Engineer: The target is the DNA-binding transcriptional regulator Cro: MKTQDAIDYFKTKAALAKAFTPPLTRGAITHWANDGHLPRGRAFELQLITKGKLKVDLSVYETEHPKTAA

The starting antibody Fv is: VH: EVQLVESGGGVVQPGRSLRLSCAASGFTFSSYYMHWVRQAPGKGLEWVAVINYDGSVTYYADSVKGRFTISRDNSKSTLYLQMNNLRAEDTAVYYCARDLYGPGYGDSDSPLTIGYWGQGTLVTVSS VL: QSVLTQPPSVSAAPGQKVTISCSGSSSNIGLFSVSWYQQLPGTAPKLLIYDNNKRPSGIPDRFSGSKSGTSATLGITGLQTGDEADYYCGTLDNSLNAPVFGGGTKLTVL

The two are predicted to dock like this:
Amino acid sequence: MKTQDAIDYFKTKAALAKAFTPPLTRGAITHWANDGHLPRGRAFELQLITKGKLKVDLSVYETEHPKTAA
Amino acid sequence: EVQLVESGGGVVQPGRSLRLSCAASGFTFSSYYMHWVRQAPGKGLEWVAVINYDGSVTYYADSVKGRFTISRDNSKSTLYLQMNNLRAEDTAVYYCARDLYGPGYGDSDSPLTIGYWGQGTLVTVSS
Amino acid sequence: QSVLTQPPSVSAAPGQKVTISCSGSSSNIGLFSVSWYQQLPGTAPKLLIYDNNKRPSGIPDRFSGSKSGTSATLGITGLQTGDEADYYCGTLDNSLNAPVFGGGTKLTVL
């Protein structure tokens, strides 16, 4: 999920932060804006919150390698 | 020690309703996502529903959507499953389950990981 | 009919090693971490492995997990008769918008 798509859906960074329970800080949203995408867990959480109107975008995470087994 | 104790199971006819309860203790109930998971006799695990900390977010498996309602009462540390219009395929042991992560849940790459299970309550839908 | 495929059964002798596979896709194991659950006969499931390869407190290190691509593996060494159980993998599936479990694997210790 691209951070800008989440911000656009909620209109502001502050409204996006308040969509979570408990609400997140604006600092957390700013960190995601710098990354260009939400962490996978937060992206999936917003997908549930928005009933699928925001979606986890697999292509956003294709450059990240899954953890290898120890 | 985390304890989850389900109740309200029984034998009912198709089309009827049941309400399951889960009494939680040994942790701060209001800090955790809660789940229901079911297991038909001799079969595997099937996730049913999830509810967030205050009940503002709920989500359901397609097989129960529109018929089942998950809810919670944080003042009583109790999780509920209202099951309406029951069908034979709903026959299962129903487990109350706590999400693994409490505070900091959304920083995980693995949200909705089930960490703790109750012992289950049997629901039999039979004509 | 799970989107996560496990062998229906595996068996090995006491003291030996066994692996249990969980095959998924880019919409589940390829995207999210894997957990494993042990269900002893007549009991509730118990968390065995989380975050692909981490053990909760009280789980001995002879239980191990790994993930590669869209597949995950549970390893059990030093098999004991008490390990005879059903084992389930679990993860999130982005297409179903839900947690999912594998169909389960019955481990027999001969």

Analyst: All structures and outcomes here are computed predictions, not measurements.

Engineer: Numbering each chain sequentially, what does VH Y53R do?

Analyst: Computed binding stays about level. In CDR-H2, both side chains rest against target T21 and P22. Arginine adds a hydrogen bond to T21's backbone, while VH D107 loses its salt bridge to target R42. The starting design remains the baseline.

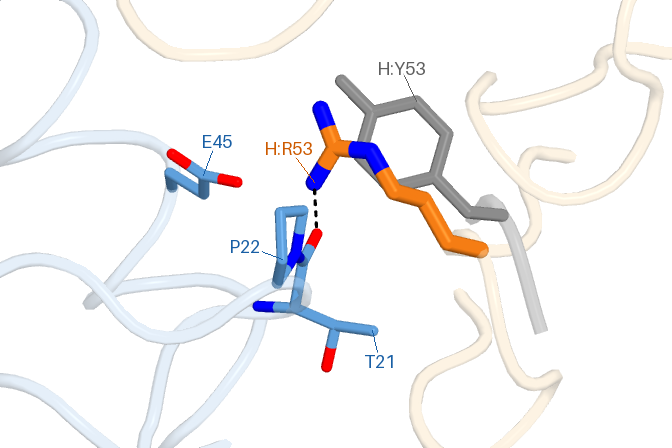
VH Y53R is shown with the old side chain gray, the new one orange, and target T21, P22 and E45 blue. Dashes in these pictures mark polar contacts in a single prediction; the text follows the consensus of the predictions, so the two can differ.

Engineer: What about VL F32I with VL N94D?

Analyst: This mutant ranks worse and is dropped. F32 in CDR-L1 grazes target R40 and F44, while N94 in CDR-L3 hydrogen-bonds to target Q47 and the V56 backbone. Aspartate lacks asparagine's side-chain donor, which might matter, but the mutant cannot be placed reliably and neither mutation is isolated.

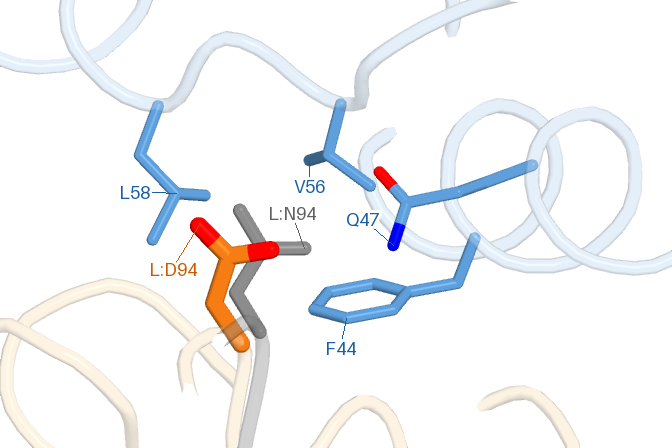
VL N94D appears with target F44, Q47, V56 and L58.

Engineer: And VH Y33F?

Analyst: It ranks about the same. Removing this CDR-H1 hydroxyl removes a hydrogen bond to target E45, suggesting that bond contributes little.

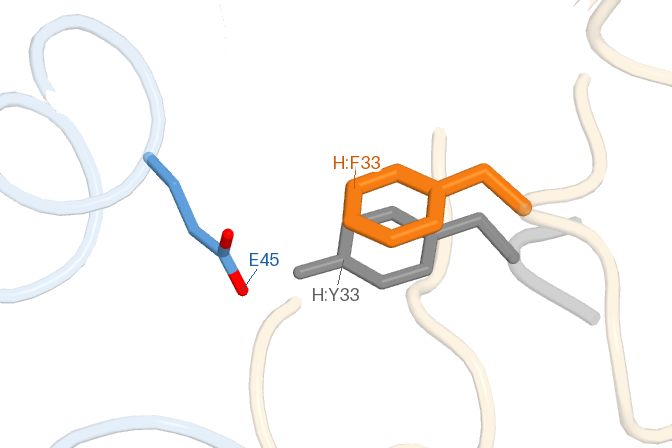
VH Y33F is drawn beside target E45.

Engineer: How does VH D107S fare?

Analyst: Predicted binding hardly moves. In CDR-H3, neutral serine only brushes target R42, so aspartate's salt bridge there looks dispensable.

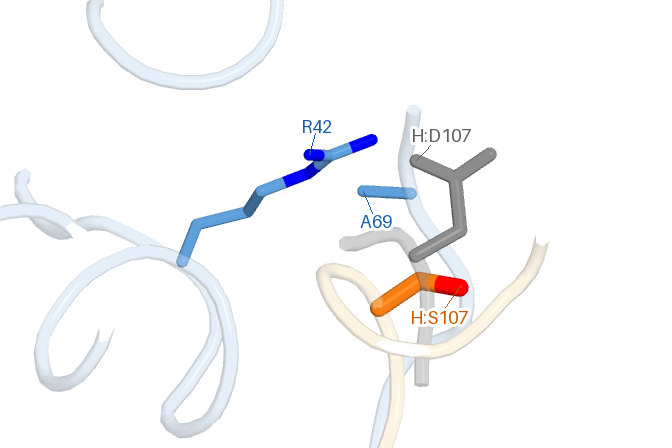
VH D107S is shown with target R42 and A69.

Engineer: What happens with VL D93I?

Analyst: There is no clear predicted change. This CDR-L3 position loses a faint contact with target F44. Elsewhere, VH L112 and VL N97 gain packing against target L48, and a hydrogen bond forms to target Q47, perhaps offsetting those lost to target E45, G41 and V56.

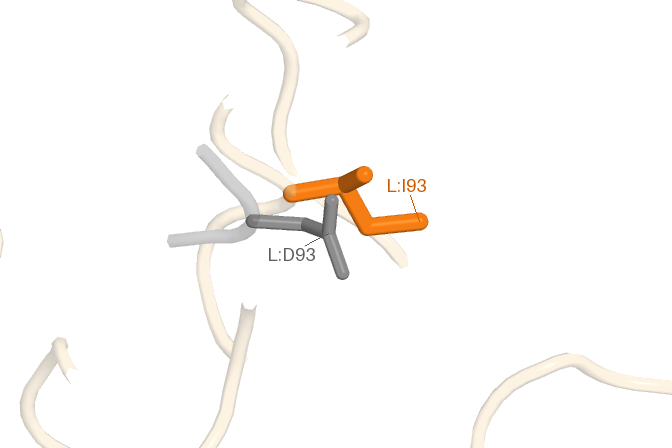
VL D93I is shown with no target residue near enough to draw.

Engineer: And VH T58S?

Analyst: The ranking holds steady. The smaller CDR-H2 residue gives up a marginal contact with target K51, and VL N94 loses its hydrogen bond to the target V56 backbone. Neither seems essential.

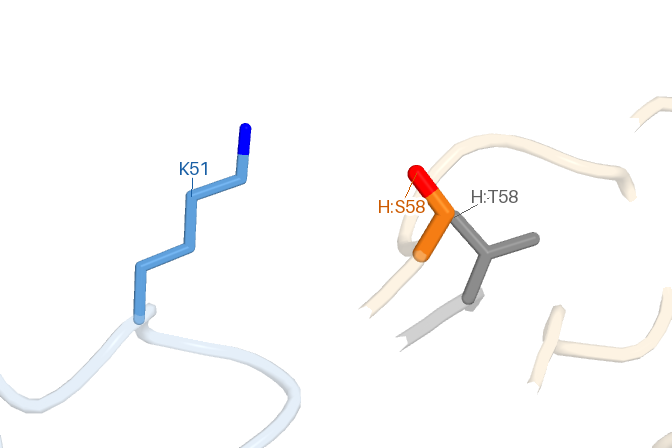
VH T58S appears beside target K51.

Engineer: What about VH S108T plus VL N53Y?

Analyst: Computed binding is similar. VH 108 in CDR-H3 bonds to target G41 backbone to backbone, which threonine also manages. VL 53 in CDR-L2 makes no lasting contact either way.

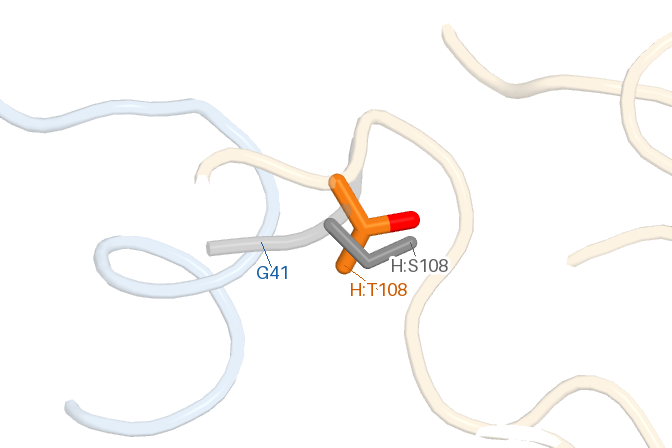
VH S108T is drawn with target G41.

Engineer: What does VL F32G do?

Analyst: It is predicted to diminish binding. Glycine removes the ring that skims target R40 and F44, and may loosen CDR-L1. That is only an inference, because the mutant's placement is uncertain.

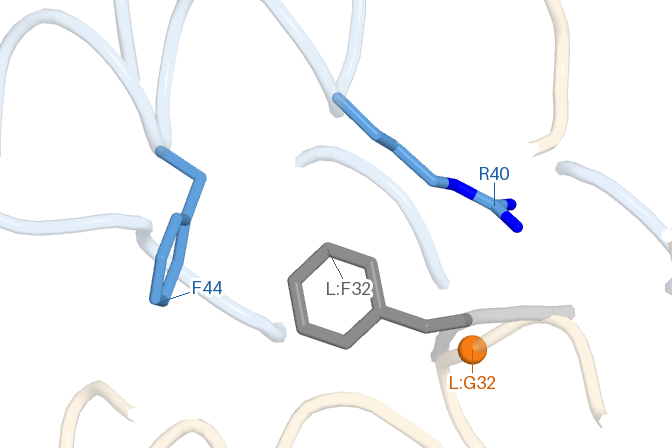
VL F32G is laid onto the earlier design's pose, with target R40 and F44.

Engineer: And VH D54Y with VH G106Y?

Analyst: The pair ranks alongside the baseline. Y54 in CDR-H2 lies against target T21, which aspartate scarcely reaches. Y106 in CDR-H3 trades a backbone hydrogen bond to target R42 for packing, and VH P103 meets target P22. The extra contact brings no evident benefit.

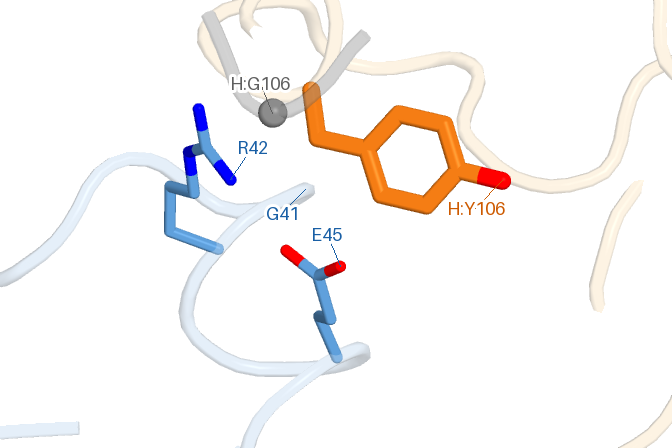
VH G106Y appears with target G41, R42 and E45.

Engineer: How about VH Y53L with VL F32L?

Analyst: The prediction is essentially unchanged. VH L53 keeps target T21 but loses P22, while VL L32 settles against target F44 and L58. Leucine apparently suits that hydrophobic patch, at least in this pairing.

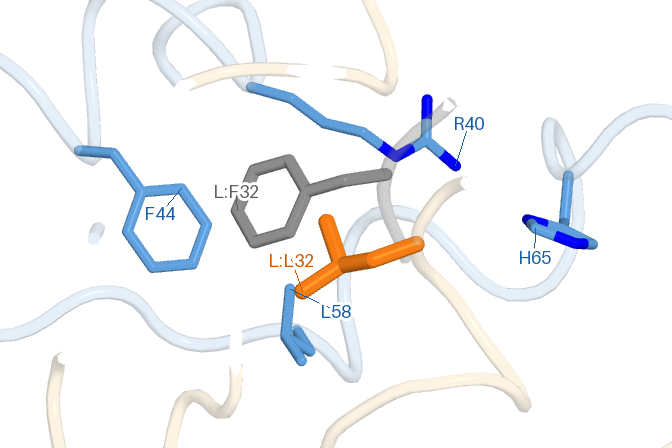
VL F32L is shown with target R40, F44, L58 and H65.

Engineer: And VH Y53L with VH G106A?

Analyst: Computed binding stays flat. L53 again retains only target T21. A106 loses glycine's backbone hydrogen bond to target R42, and the VH D107 salt bridge goes too, without apparent cost. The baseline is still the starting design.

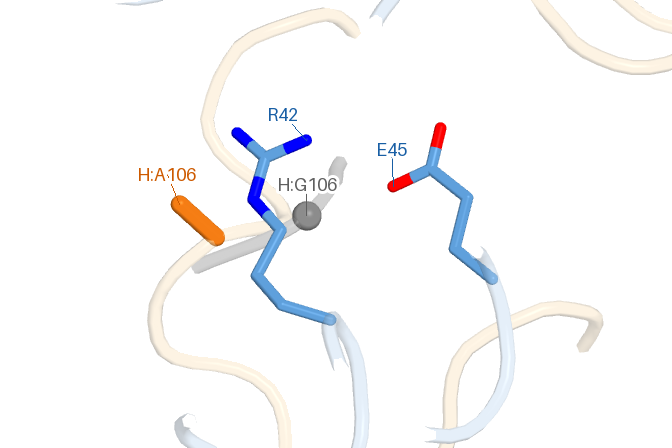
VH G106A is drawn with target R42 and E45.

Engineer: What does VH Y53H do?

Analyst: Computed binding goes up sharply, and this mutant becomes the baseline. Where tyrosine simply leans on target T21 and P22, histidine hydrogen-bonds to T21 through both backbone and side chain, and nestles against T21 and P23. Its compact polar ring plausibly suits threonine better than tyrosine, arginine or leucine does.

The pose also shifts, so the benefit may be distributed. VH Y33 gains packing against target T21 and E45, and the VH S108 backbone bond moves from target G41 to R42. The VH D107 salt bridge and VL N94's bond to target V56 disappear.

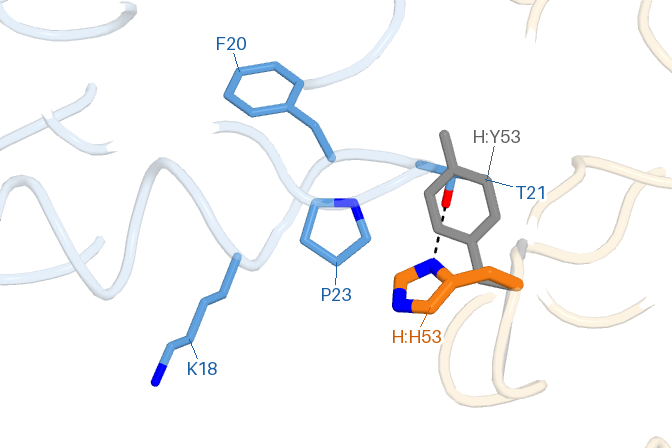
VH Y53H is shown with target K18, F20, T21 and P23, the old binder laid onto the new pose.

Engineer: What about VL S27A with VL L31Y?

Analyst: That is a predicted gain, and both CDR-L1 mutations join the baseline. Position 27 has no stable contact before or after. L31 touches target L58 and bonds through its backbone to target R40. Tyrosine keeps both contacts, adds packing against target R40, V56 and Y61, and hydrogen-bonds to the target D57 backbone. Its broad ring and hydroxyl offer a likely explanation, though this pair does not separate the mutations.

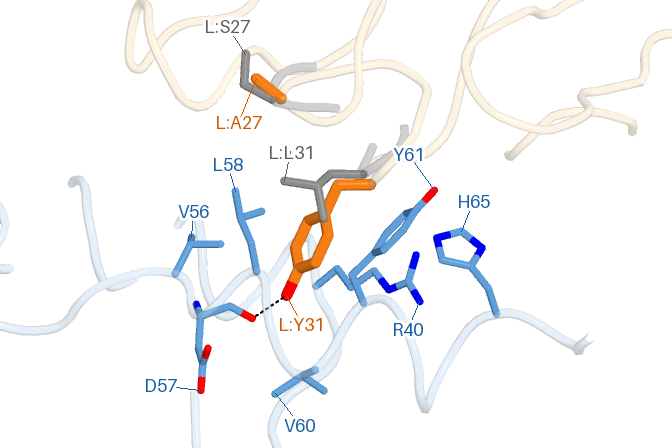
VL L31Y and S27A appear with target R40, V56, D57, L58 and Y61.

Engineer: How does VH S31A with VL Y31L fare?

Analyst: It ranks far worse, so the baseline stays. VL L31 loses the bond to target D57 and packing against target R40 and V56. In CDR-H1, VH A31 loses serine's light contact with target T21 and P22. CDR-H3 also sheds contacts with target P39 and R42. Either mutation could contribute.

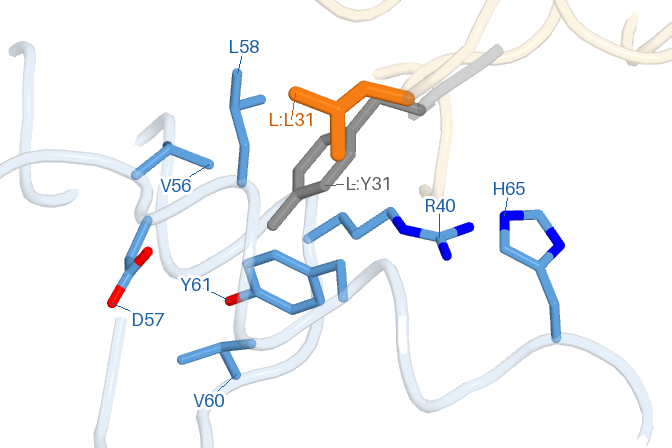
VL Y31L is drawn with target R40, V56, D57, L58 and Y61.

Engineer: And VL Y31L with VL A98S?

Analyst: This mutant roughly matches the baseline and is not carried forward. L31 retains only target L58, although the VL G30 backbone picks up a hydrogen bond to target R40. VL 98 in CDR-L3 grazes target F44 either way. The contacts do not explain why losing tyrosine costs so little here.

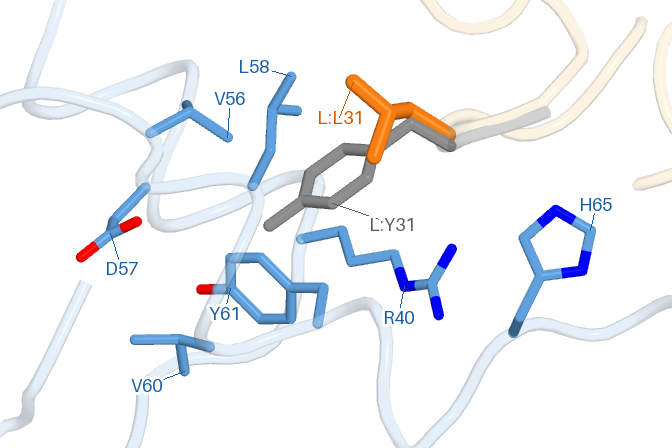
VL Y31L appears beside target R40, V56, D57, L58 and Y61.

Engineer: What about VH G106Y with VL Y31L?

Analyst: Predicted binding is about the same, and the baseline stands. VL L31 again holds only target L58. VH G106 brushes target L24, and tyrosine adds only faint contacts with target A28 and R42. With no obvious compensation, VL Y31 cannot be called indispensable.

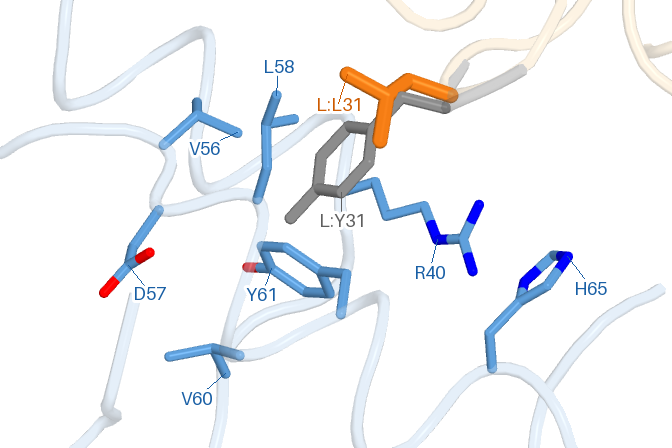
VL Y31L is shown among target R40, V56, D57, L58 and Y61.

Engineer: Which design ranks best overall?

Analyst: The one carrying VH Y53H, VL S27A and VL L31Y. It ranks far better than the start, with moderate confidence in its predicted interface. Its sequence is: VH: EVQLVESGGGVVQPGRSLRLSCAASGFTFSSYYMHWVRQAPGKGLEWVAVINHDGSVTYYADSVKGRFTISRDNSKSTLYLQMNNLRAEDTAVYYCARDLYGPGYGDSDSPLTIGYWGQGTLVTVSS VL: QSVLTQPPSVSAAPGQKVTISCSGSSANIGYFSVSWYQQLPGTAPKLLIYDNNKRPSGIPDRFSGSKSGTSATLGITGLQTGDEADYYCGTLDNSLNAPVFGGGTKLTVL

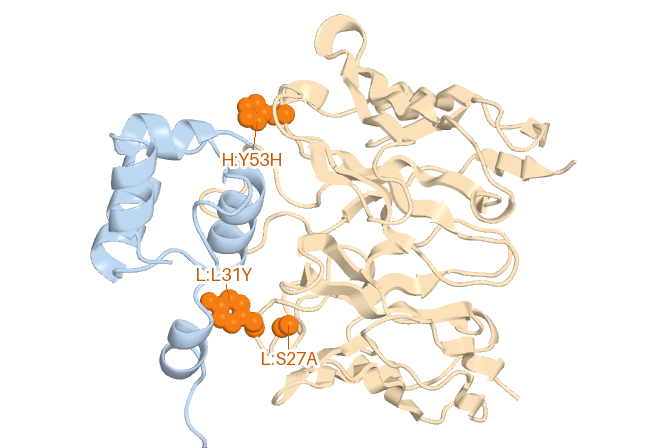
The whole final complex shows the target pale blue, the binder pale orange, and side chains differing from the start as orange spheres.

Engineer: What does this target want from a binder?

Analyst: The predictions most clearly favor histidine at VH 53, hydrogen-bonding to target T21 beside P23. More tentatively, they favor tyrosine at VL 31, spanning target R40, V56, D57, L58 and Y61.

The modelled interface also places hydrophobic side chains on the target's helical surface: VH L112, VL F32 and VL L92 against F44, VH Y59 against L48, and VH V57 against I49. VH Y33 and P111 meet target E45, while the amides of VL N94 and N97 hydrogen-bond to target Q47.

The predictions favor keeping phenylalanine, or possibly leucine, at VL 32, and avoiding glycine there or the VL F32I and N94D combination. They show little reward for the salt bridge to target R42 or for extra bulk at VH 54 and 106.